# A nanobody against a SpoIIAA-like protein

The target is a SpoIIAA-like protein from Flavobacteriaceae, or possibly one domain of it. The binder is a 120-residue nanobody.

Target sequence: MQEQLDFCELDFYENYVICRINEGEEIDAKKNNLQTDAIIKHFKGKPFVYITHRVNSYSVDPKIYYDSSEIESLVGFAVVGNTYLAVSNAEIEKLFLKKPFEIFTELDEAVDWAHTILKSK

Starting nanobody: QVQLVETGGGLVQAGGSLRLSCAASGNIDSINLMGWFRQAPGKQRELVAAISRDNIAGYADSVKGRFTISRDNTKGSVYLQMNSLKPEDTAVYYCAARIRGPGGEGRFYWGRGTQVTVSS

Here is the predicted structure of the unmutated complex.
Amino acid sequence: MQEQLDFCELDFYENYVICRINEGEEIDAKKNNLQTDAIIKHFKGKPFVYITHRVNSYSVDPKIYYDSSEIESLVGFAVVGNTYLAVSNAEIEKLFLKKPFEIFTELDEAVDWAHTILKSK
Amino acid sequence: QVQLVETGGGLVQAGGSLRLSCAASGNIDSINLMGWFRQAPGKQRELVAAISRDNIAGYADSVKGRFTISRDNTKGSVYLQMNSLKPEDTAVYYCAARIRGPGGEGRFYWGRGTQVTVSS
């Protein structure tokens, strides 16, 4: 099931979501709250993995990961990207999130990882 | 453009402390994140610590509890207090600043590095 926000596309699965942020966006606390509210509403408090598929160029304020660490139902965070900038920025962002965080070059790897994380609860 | 200059490196005995400083000049208003990387001889450059404009800090596991990063947004400065130093901390330490680029994940500017040597 897809949901379109003004700044991203959310593609919902049973217990994980794939997000694609639009080109040129700057993700701040306000946009993160809008996205998070939509995701938590969809999963109804059940555990989920968030996968961001970085097909576009955008920026993220690292402090949003501090807020995301407080989401109990968020059990894993995956970044999928194959550019130097996407991976380099994700490595820095990993320092700010207090959740399992992994970086992949292929989307199917991230989906496999999500199933692994969710299998353990 | 941004220019970064590190100071405060040197030789210190294991268990000792050093404080690194980094001064930014140029377009410092556009910096949204500053940090420290290090590179030991024969190893890849690794992220040590980073701090946002709002003073939210993150640390590599190898330095948690020993290193503290801080910044002064008005001066465009970032600092790394390094305590309980180990020989494994021996490296060239590089200051980095991230600028929000148009449509991009961010661009990094690097300092020239400052040598930290921890003797056993």

The target's site combines helical stretches, spanning Pro62 to Tyr66 and Tyr84 to Phe96, with loops around Glu26, Ser59 and Lys98. Numbering runs sequentially along each chain, without an antibody scheme.

Every structure and every effect on binding described here is computed rather than measured. Each variant is made from the best design so far, the current lead, and compared with it. The first lead is the starting nanobody, which has no reliable placement on the target.

## 1. Glu105 and Gly106

With methionine in place of Glu105 and valine in place of Gly106, the interaction with the target is predicted to suffer. These mutations remove a charge and a flexible residue from CDR3, the binder's third recognition loop. Neither design docks convincingly, so contacts cannot explain the decline.

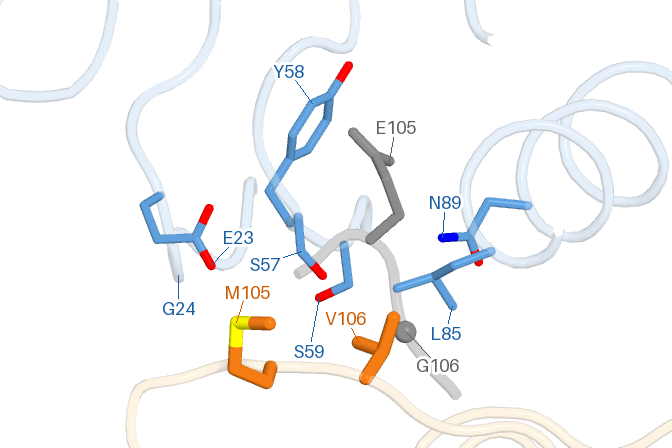
Met105 and Val106 (orange) near target Ser59, Leu85 and Asn89 (blue), with the old residues (gray) laid onto the new pose. Dashes in these pictures mark polar contacts in a single prediction; the description keeps to bonds found in a majority of the models.

## 2. Ile56 and Arg98

Glutamate in place of Ile56, with lysine in place of Arg98, is computed to harm binding. The first puts a charge at a hydrophobic CDR2 position; the second keeps a CDR3 charge but offers fewer hydrogen-bond donors. Placement remains uncertain, and neither can be singled out.

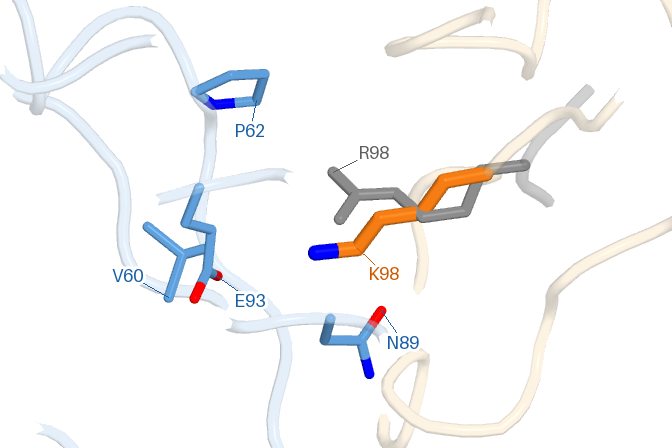
Lysine in place of Arg98, with target Val60, Pro62, Asn89 and Glu93.

## 3. Gly58 and Gly106

Asparagine in place of Gly58 and isoleucine in place of Gly106 render the binder less potent in the prediction. Losing glycines restricts the backbone of both CDR2 and CDR3, but there is no trustworthy pose to show whether that matters.

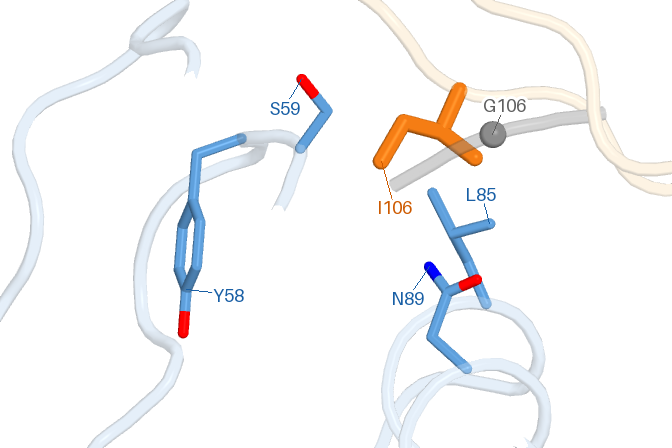
Isoleucine in place of Gly106, with target Tyr58, Ser59, Leu85 and Asn89.

## 4. Leu33 and Asp54

With serine in place of Leu33 and valine in place of Asp54, the target is expected to be engaged worse than by the current lead. CDR1 gives up a hydrophobic side chain and CDR2 an acid. The binder still finds no definite position, leaving the cause unknown.

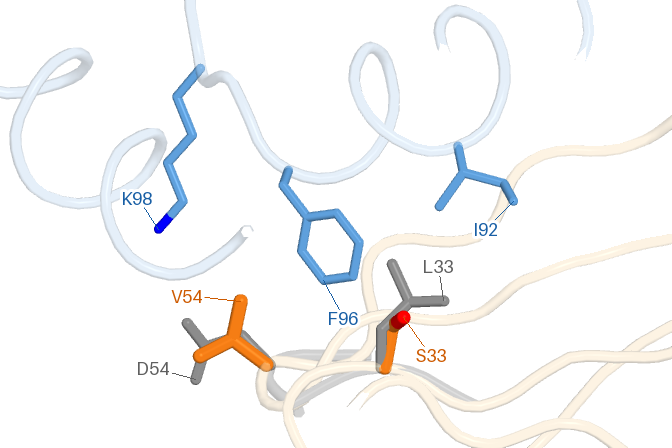
Ser33 and Val54 with target Ile92, Phe96 and Lys98, the old binder laid onto the new pose.

## 5. Ser52 and Ile56

Carrying leucine in place of both Ser52 and Ile56, the modelled complex appears more stable than the current lead. A well-defined pose emerges. In CDR2, Leu52 rests against target Pro62, Lys63 and Phe96, while Leu56 meets Lys63, Tyr66 and Phe96.

These rings and the hydrocarbon stem of the lysine form a largely nonpolar patch, and covering it plausibly anchors the loop. The leucines arrive together, so they share the credit. Both are carried forward.

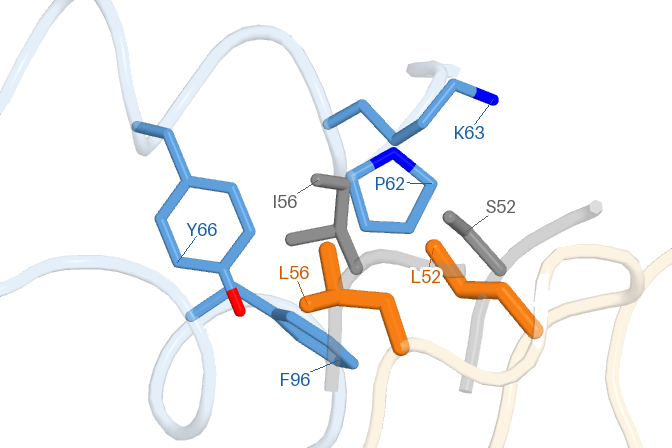
Leucines in place of Ser52 and Ile56, with target Pro62, Lys63, Tyr66 and Phe96.

## 6. Gly104 and Gly106

With serine in place of Gly104 and aspartate in place of Gly106, the predicted interaction is essentially unaffected. Gly104 bonds through its backbone to target Ser59, whereas Ser104 touches and hydrogen-bonds to Glu26. Gly106 only grazes target Leu85 and Asn89; Asp106 bonds to Asn89 and lies against Ser59.

Elsewhere, binder Ala50 and Phe108 gain contact with target Phe96 and Leu85, respectively, but binder Glu105 loses its bonds to Ser57 and the Ala86 backbone. Gains and losses seem to cancel, and the lead stays.

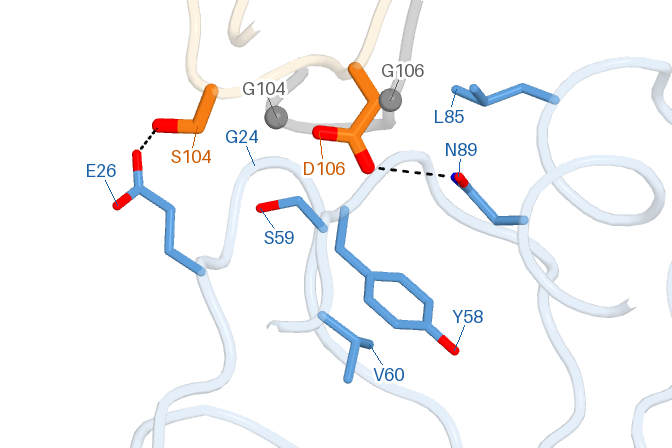
Ser104 and Asp106 replacing glycines, with target Glu26, Ser59, Leu85 and Asn89.

## 7. Gly58 and Gly103

Phenylalanine in place of Gly58, with serine in place of Gly103, is predicted to be very harmful to binding. In the lead, Gly58 skims target Leu95 and Phe96, and Gly103 brushes the loops around Gly24 and Tyr58. The variant no longer docks reliably. Light contact need not mean spare room: either glycine may permit a close approach or backbone turn that a side chain obstructs.

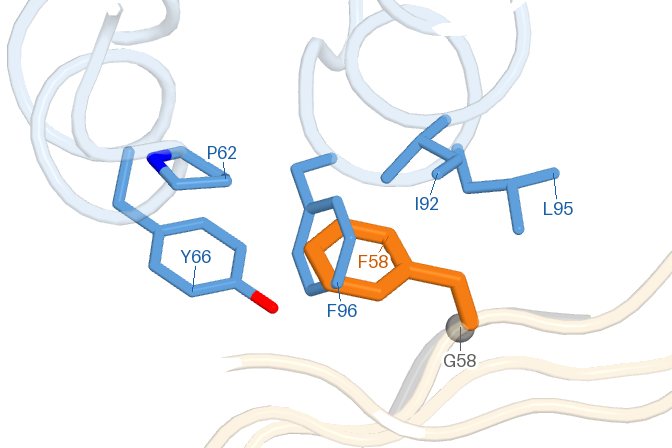
Phe58 laid onto the earlier pose, with target Tyr66, Ile92, Leu95 and Phe96.

## 8. Arg100 and Phe108

Threonine in place of Arg100 and tyrosine in place of Phe108 lower the binder's expected potency. In the lead's CDR3, Arg100 forms a salt bridge with target Glu26, and Phe108 lies along the helix at Ser88, Asn89 and Ile92. The variant's pose is uncertain. Losing the bridge or burying a new hydroxyl could be responsible.

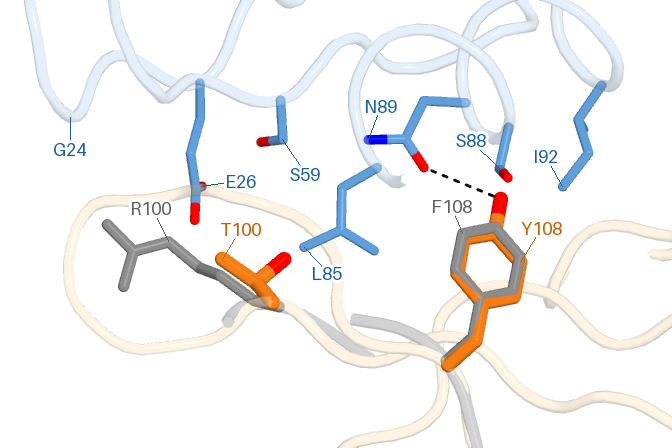
Thr100 and Tyr108, with target Glu26, Ser88, Asn89 and Ile92.

## 9. Asn32 and Leu33

With aspartate in place of Asn32 and valine in place of Leu33, the target is predicted to be engaged better than by the current lead. In CDR1, position 32 makes no lasting target contact in either form, and Val33 touches target Ile92 as leucine does. Binder Phe108 now reaches Leu85, while the salt bridge from Arg100 to target Glu26 disappears.

The smaller valine may let CDR3 settle against the helix, although the contacts explain little and Asp32 could contribute indirectly. Both mutations join the lead.

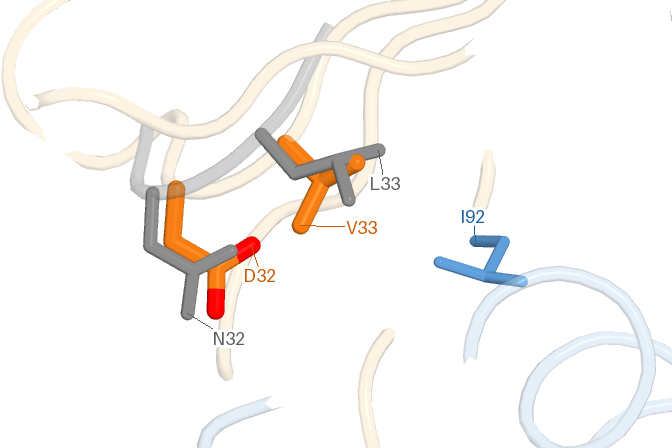
Asp32 and Val33 replacing asparagine and leucine, with target Ile92.

## 10. Leu52 and Phe108

Carrying proline in place of Leu52 and tyrosine in place of Phe108, the computed complex appears far less stable than the current lead. Leu52 covers target Pro62, Lys63 and Phe96, and Phe108 spans Leu85, Ser88, Asn89 and Ile92; with both changed, the pose is lost. Proline has less reach and may distort CDR2. Tyr108 has now accompanied two declines, which casts suspicion on its hydroxyl without isolating it.

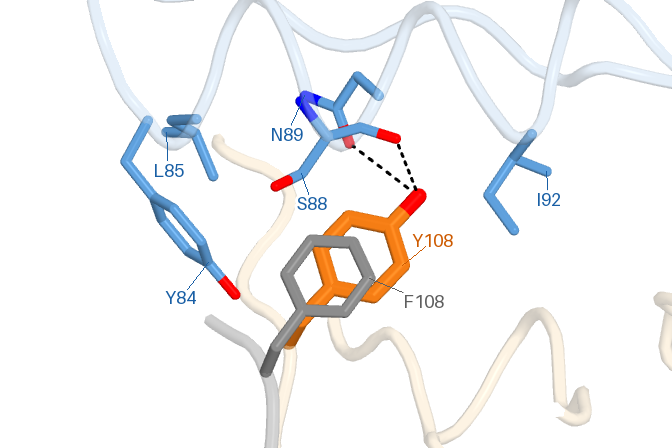
Tyrosine in place of Phe108, with target Tyr84, Leu85, Ser88, Asn89 and Ile92.

## 11. Asp54 and Arg98

With glutamine in place of Asp54 and leucine in place of Arg98, the modelled interaction suffers greatly. The lead's Asp54 forms a salt bridge with target Lys63, and its Arg98 hydrogen-bonds to Asn89. Glutamine lacks the charge and leucine has no polar group. The variant cannot be placed reliably, suggesting that at least one of these links helps hold the pose.

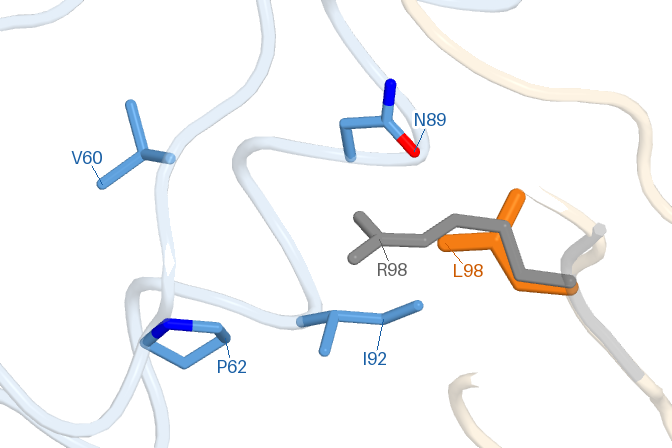
Leucine in place of Arg98, with target Val60, Pro62, Asn89 and Ile92.

## 12. Ala50 and Gly58

Phenylalanine in place of Ala50, with methionine in place of Gly58, is computed to damage binding severely. Both original CDR2 residues lightly touch target Leu95 and Phe96, and Ala50 also grazes Ile92. The replacements match this hydrophobic surface chemically, yet the variant has no settled pose. Their bulk probably holds the proteins apart.

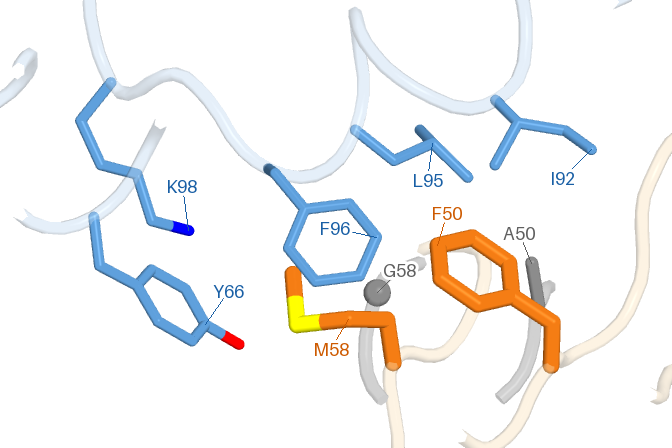
Phe50 and Met58, with target Tyr66, Ile92, Leu95 and Phe96.

## 13. Ala50 and Gly103

Methionine in place of Ala50 and valine in place of Gly103 render the binder much less potent in the prediction. Ala50 sits beside the target helix, and Gly103 just reaches target Gly24, Ser57 and Tyr58. Docking again becomes uncertain. Every enlargement at 50, 58 or 103 has accompanied a decline, consistent with tight clearance, though none is tested alone.

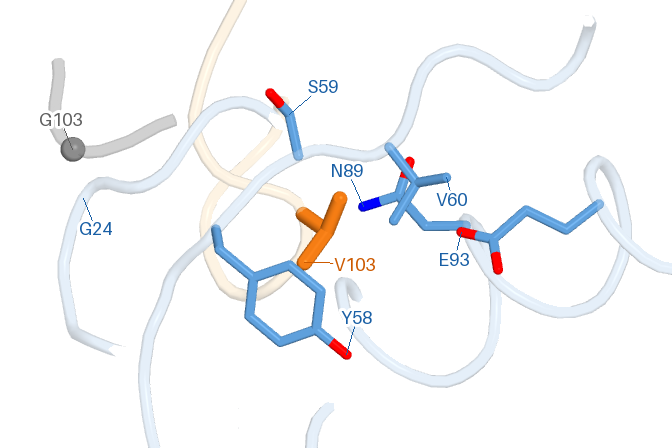
Val103 laid onto the earlier pose, with target Gly24, Tyr58, Ser59 and Val60.

## 14. Val33 and Leu56

With leucine in place of Val33 and isoleucine in place of Leu56, the target is expected to be engaged worse than by the current lead. Both mutations restore starting residues. Position 33 still touches target Ile92, and position 56 still meets Lys63 and Tyr66, but binder Phe108 loses Leu85, reversing the gain in variant 9. Side-chain shape seems to matter even when the partners stay the same; which reversion costs more is unresolved.

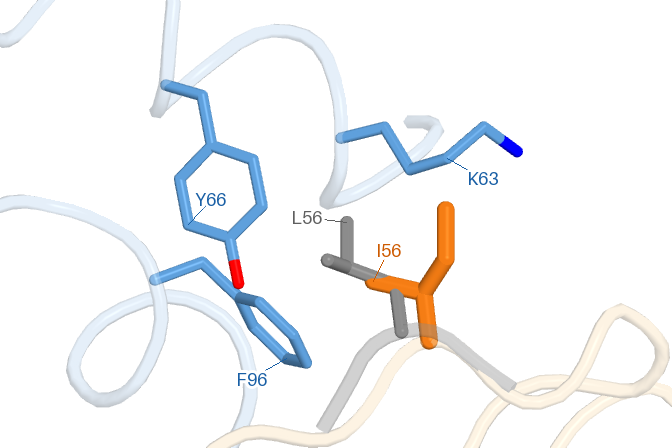
Isoleucine in place of Leu56, with target Lys63, Tyr66 and Phe96.

## 15. Glu105 and Gly106

Carrying leucine in place of Glu105 and methionine in place of Gly106, the modelled complex appears about as stable as the current lead. Glu105's hydrogen bond to the backbone of target Ala86 goes, and Leu105 finds no steady partner. Met106 leans on target Ser59, where glycine only grazes Leu85 and Asn89, and binder Arg100 regains its bridge to Glu26. This part of CDR3 appears able to trade contacts. The lead is unchanged.

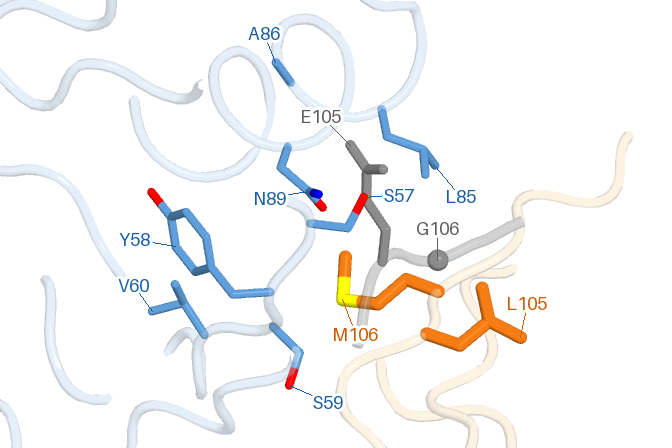
Leu105 and Met106, with target Ser59, Leu85, Ala86 and Asn89.

## 16. Arg100 and Gly106

With leucine in place of Arg100 and threonine in place of Gly106, the predicted interaction benefits greatly. Arg100's hydrogen bond to target Ser59 gives way to a faint leucine contact. Thr106 both presses against and hydrogen-bonds to Asn89, which glycine hardly reaches. The binder's Gly104 backbone gains a bond to target Glu26 and Phe108 extends to Tyr84, while Leu56 loses Tyr66.

Threonine combines a compact branch with a hydroxyl, which may suit Asn89. However, Asp106 also bonds there without a net gain, and Leu100 may help reseat the loop, so the credit belongs to the pair. Both are kept.

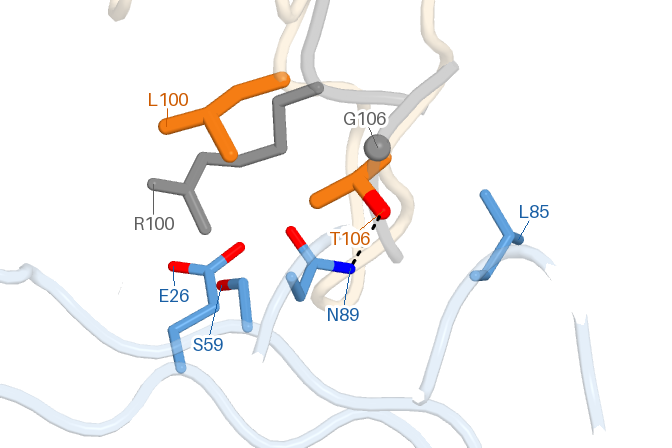
Leu100 and Thr106, with target Glu26, Ser59, Leu85 and Asn89.

## 17. Arg98 and Phe108

Leucine in place of Arg98, with alanine in place of Phe108, is predicted to be highly detrimental to binding. Leu98 touches target Ile92 instead of bonding to Asn89, and Ala108 retains none of the ring's contacts from Tyr84 to Ile92.

The pose shifts. Binder Ala50 gains target Phe96, and Leu100 gains Pro62 and Asn89, but Leu47 leaves Glu91, Gly104 loses its bond to Glu26, and Thr106 no longer presses on Asn89. Scattered new contacts apparently cannot replace CDR3's hold on the helix.

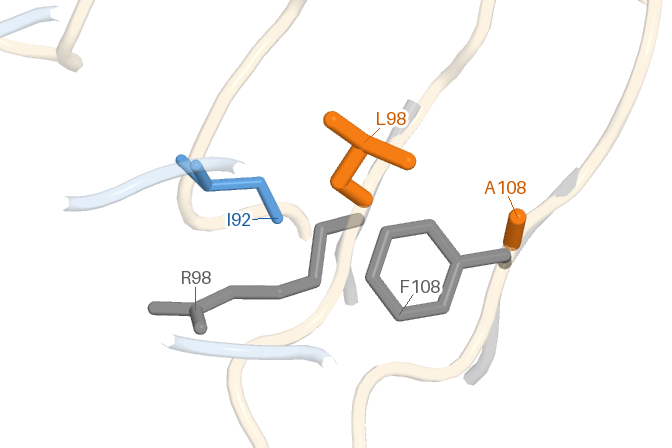
Leu98 and Ala108 with target Ile92, the old binder laid onto the new pose.

## What the target asks of a binder

The best design is variant 16, predicted to bind far better than the start, with a confidently modelled interface. Its mutations are Asp32, Val33, Leu52, Leu56, Leu100 and Thr106.

Final nanobody: QVQLVETGGGLVQAGGSLRLSCAASGNIDSIDVMGWFRQAPGKQRELVAAILRDNLAGYADSVKGRFTISRDNTKGSVYLQMNSLKPEDTAVYYCAARILGPGGETRFYWGRGTQVTVSS

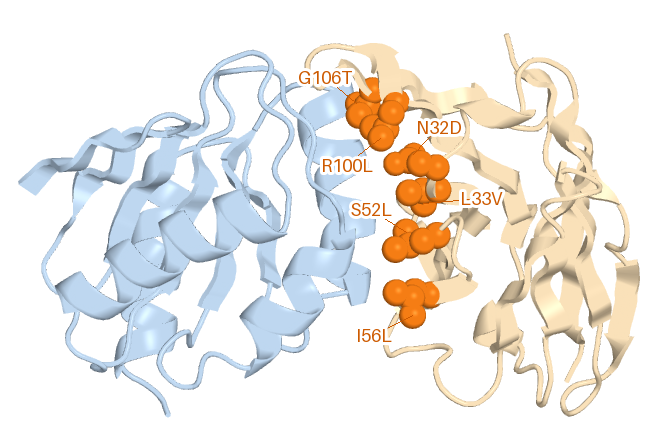
The final complex, with the target pale blue, the binder pale orange and side chains that differ from the start as orange spheres.

The predictions favor hydrophobic cover for the target's helices. Binder Phe108 lies along Tyr84, Leu85, Ser88, Asn89 and Ile92, with compact Val33 on Ile92 and framework Leu47 on Glu91, Ile92 and Leu95. Leu52 covers target Pro62, Lys63 and Phe96, and Leu56 adjoins Lys63.

Around this core they favor well-matched polar groups: binder Asp54 for target Lys63, Arg98 and Thr106 for Asn89, and framework Trp110 for Tyr84. The backbones of binder Gly103 and Gly104 bond to target Glu26, and Gly104 also bonds to the Ser59 backbone. A salt bridge from position 100 appears dispensable. Framework Lys64 lies near target Lys98, a possible repulsion that remains untested.

Because all mutations come in pairs, cautions about single positions are inferences. The predictions argue against enlarging Ala50, Gly58 or Gly103, putting proline at 52, removing the charge of Asp54, replacing Arg98, or exchanging Phe108 for tyrosine or alanine.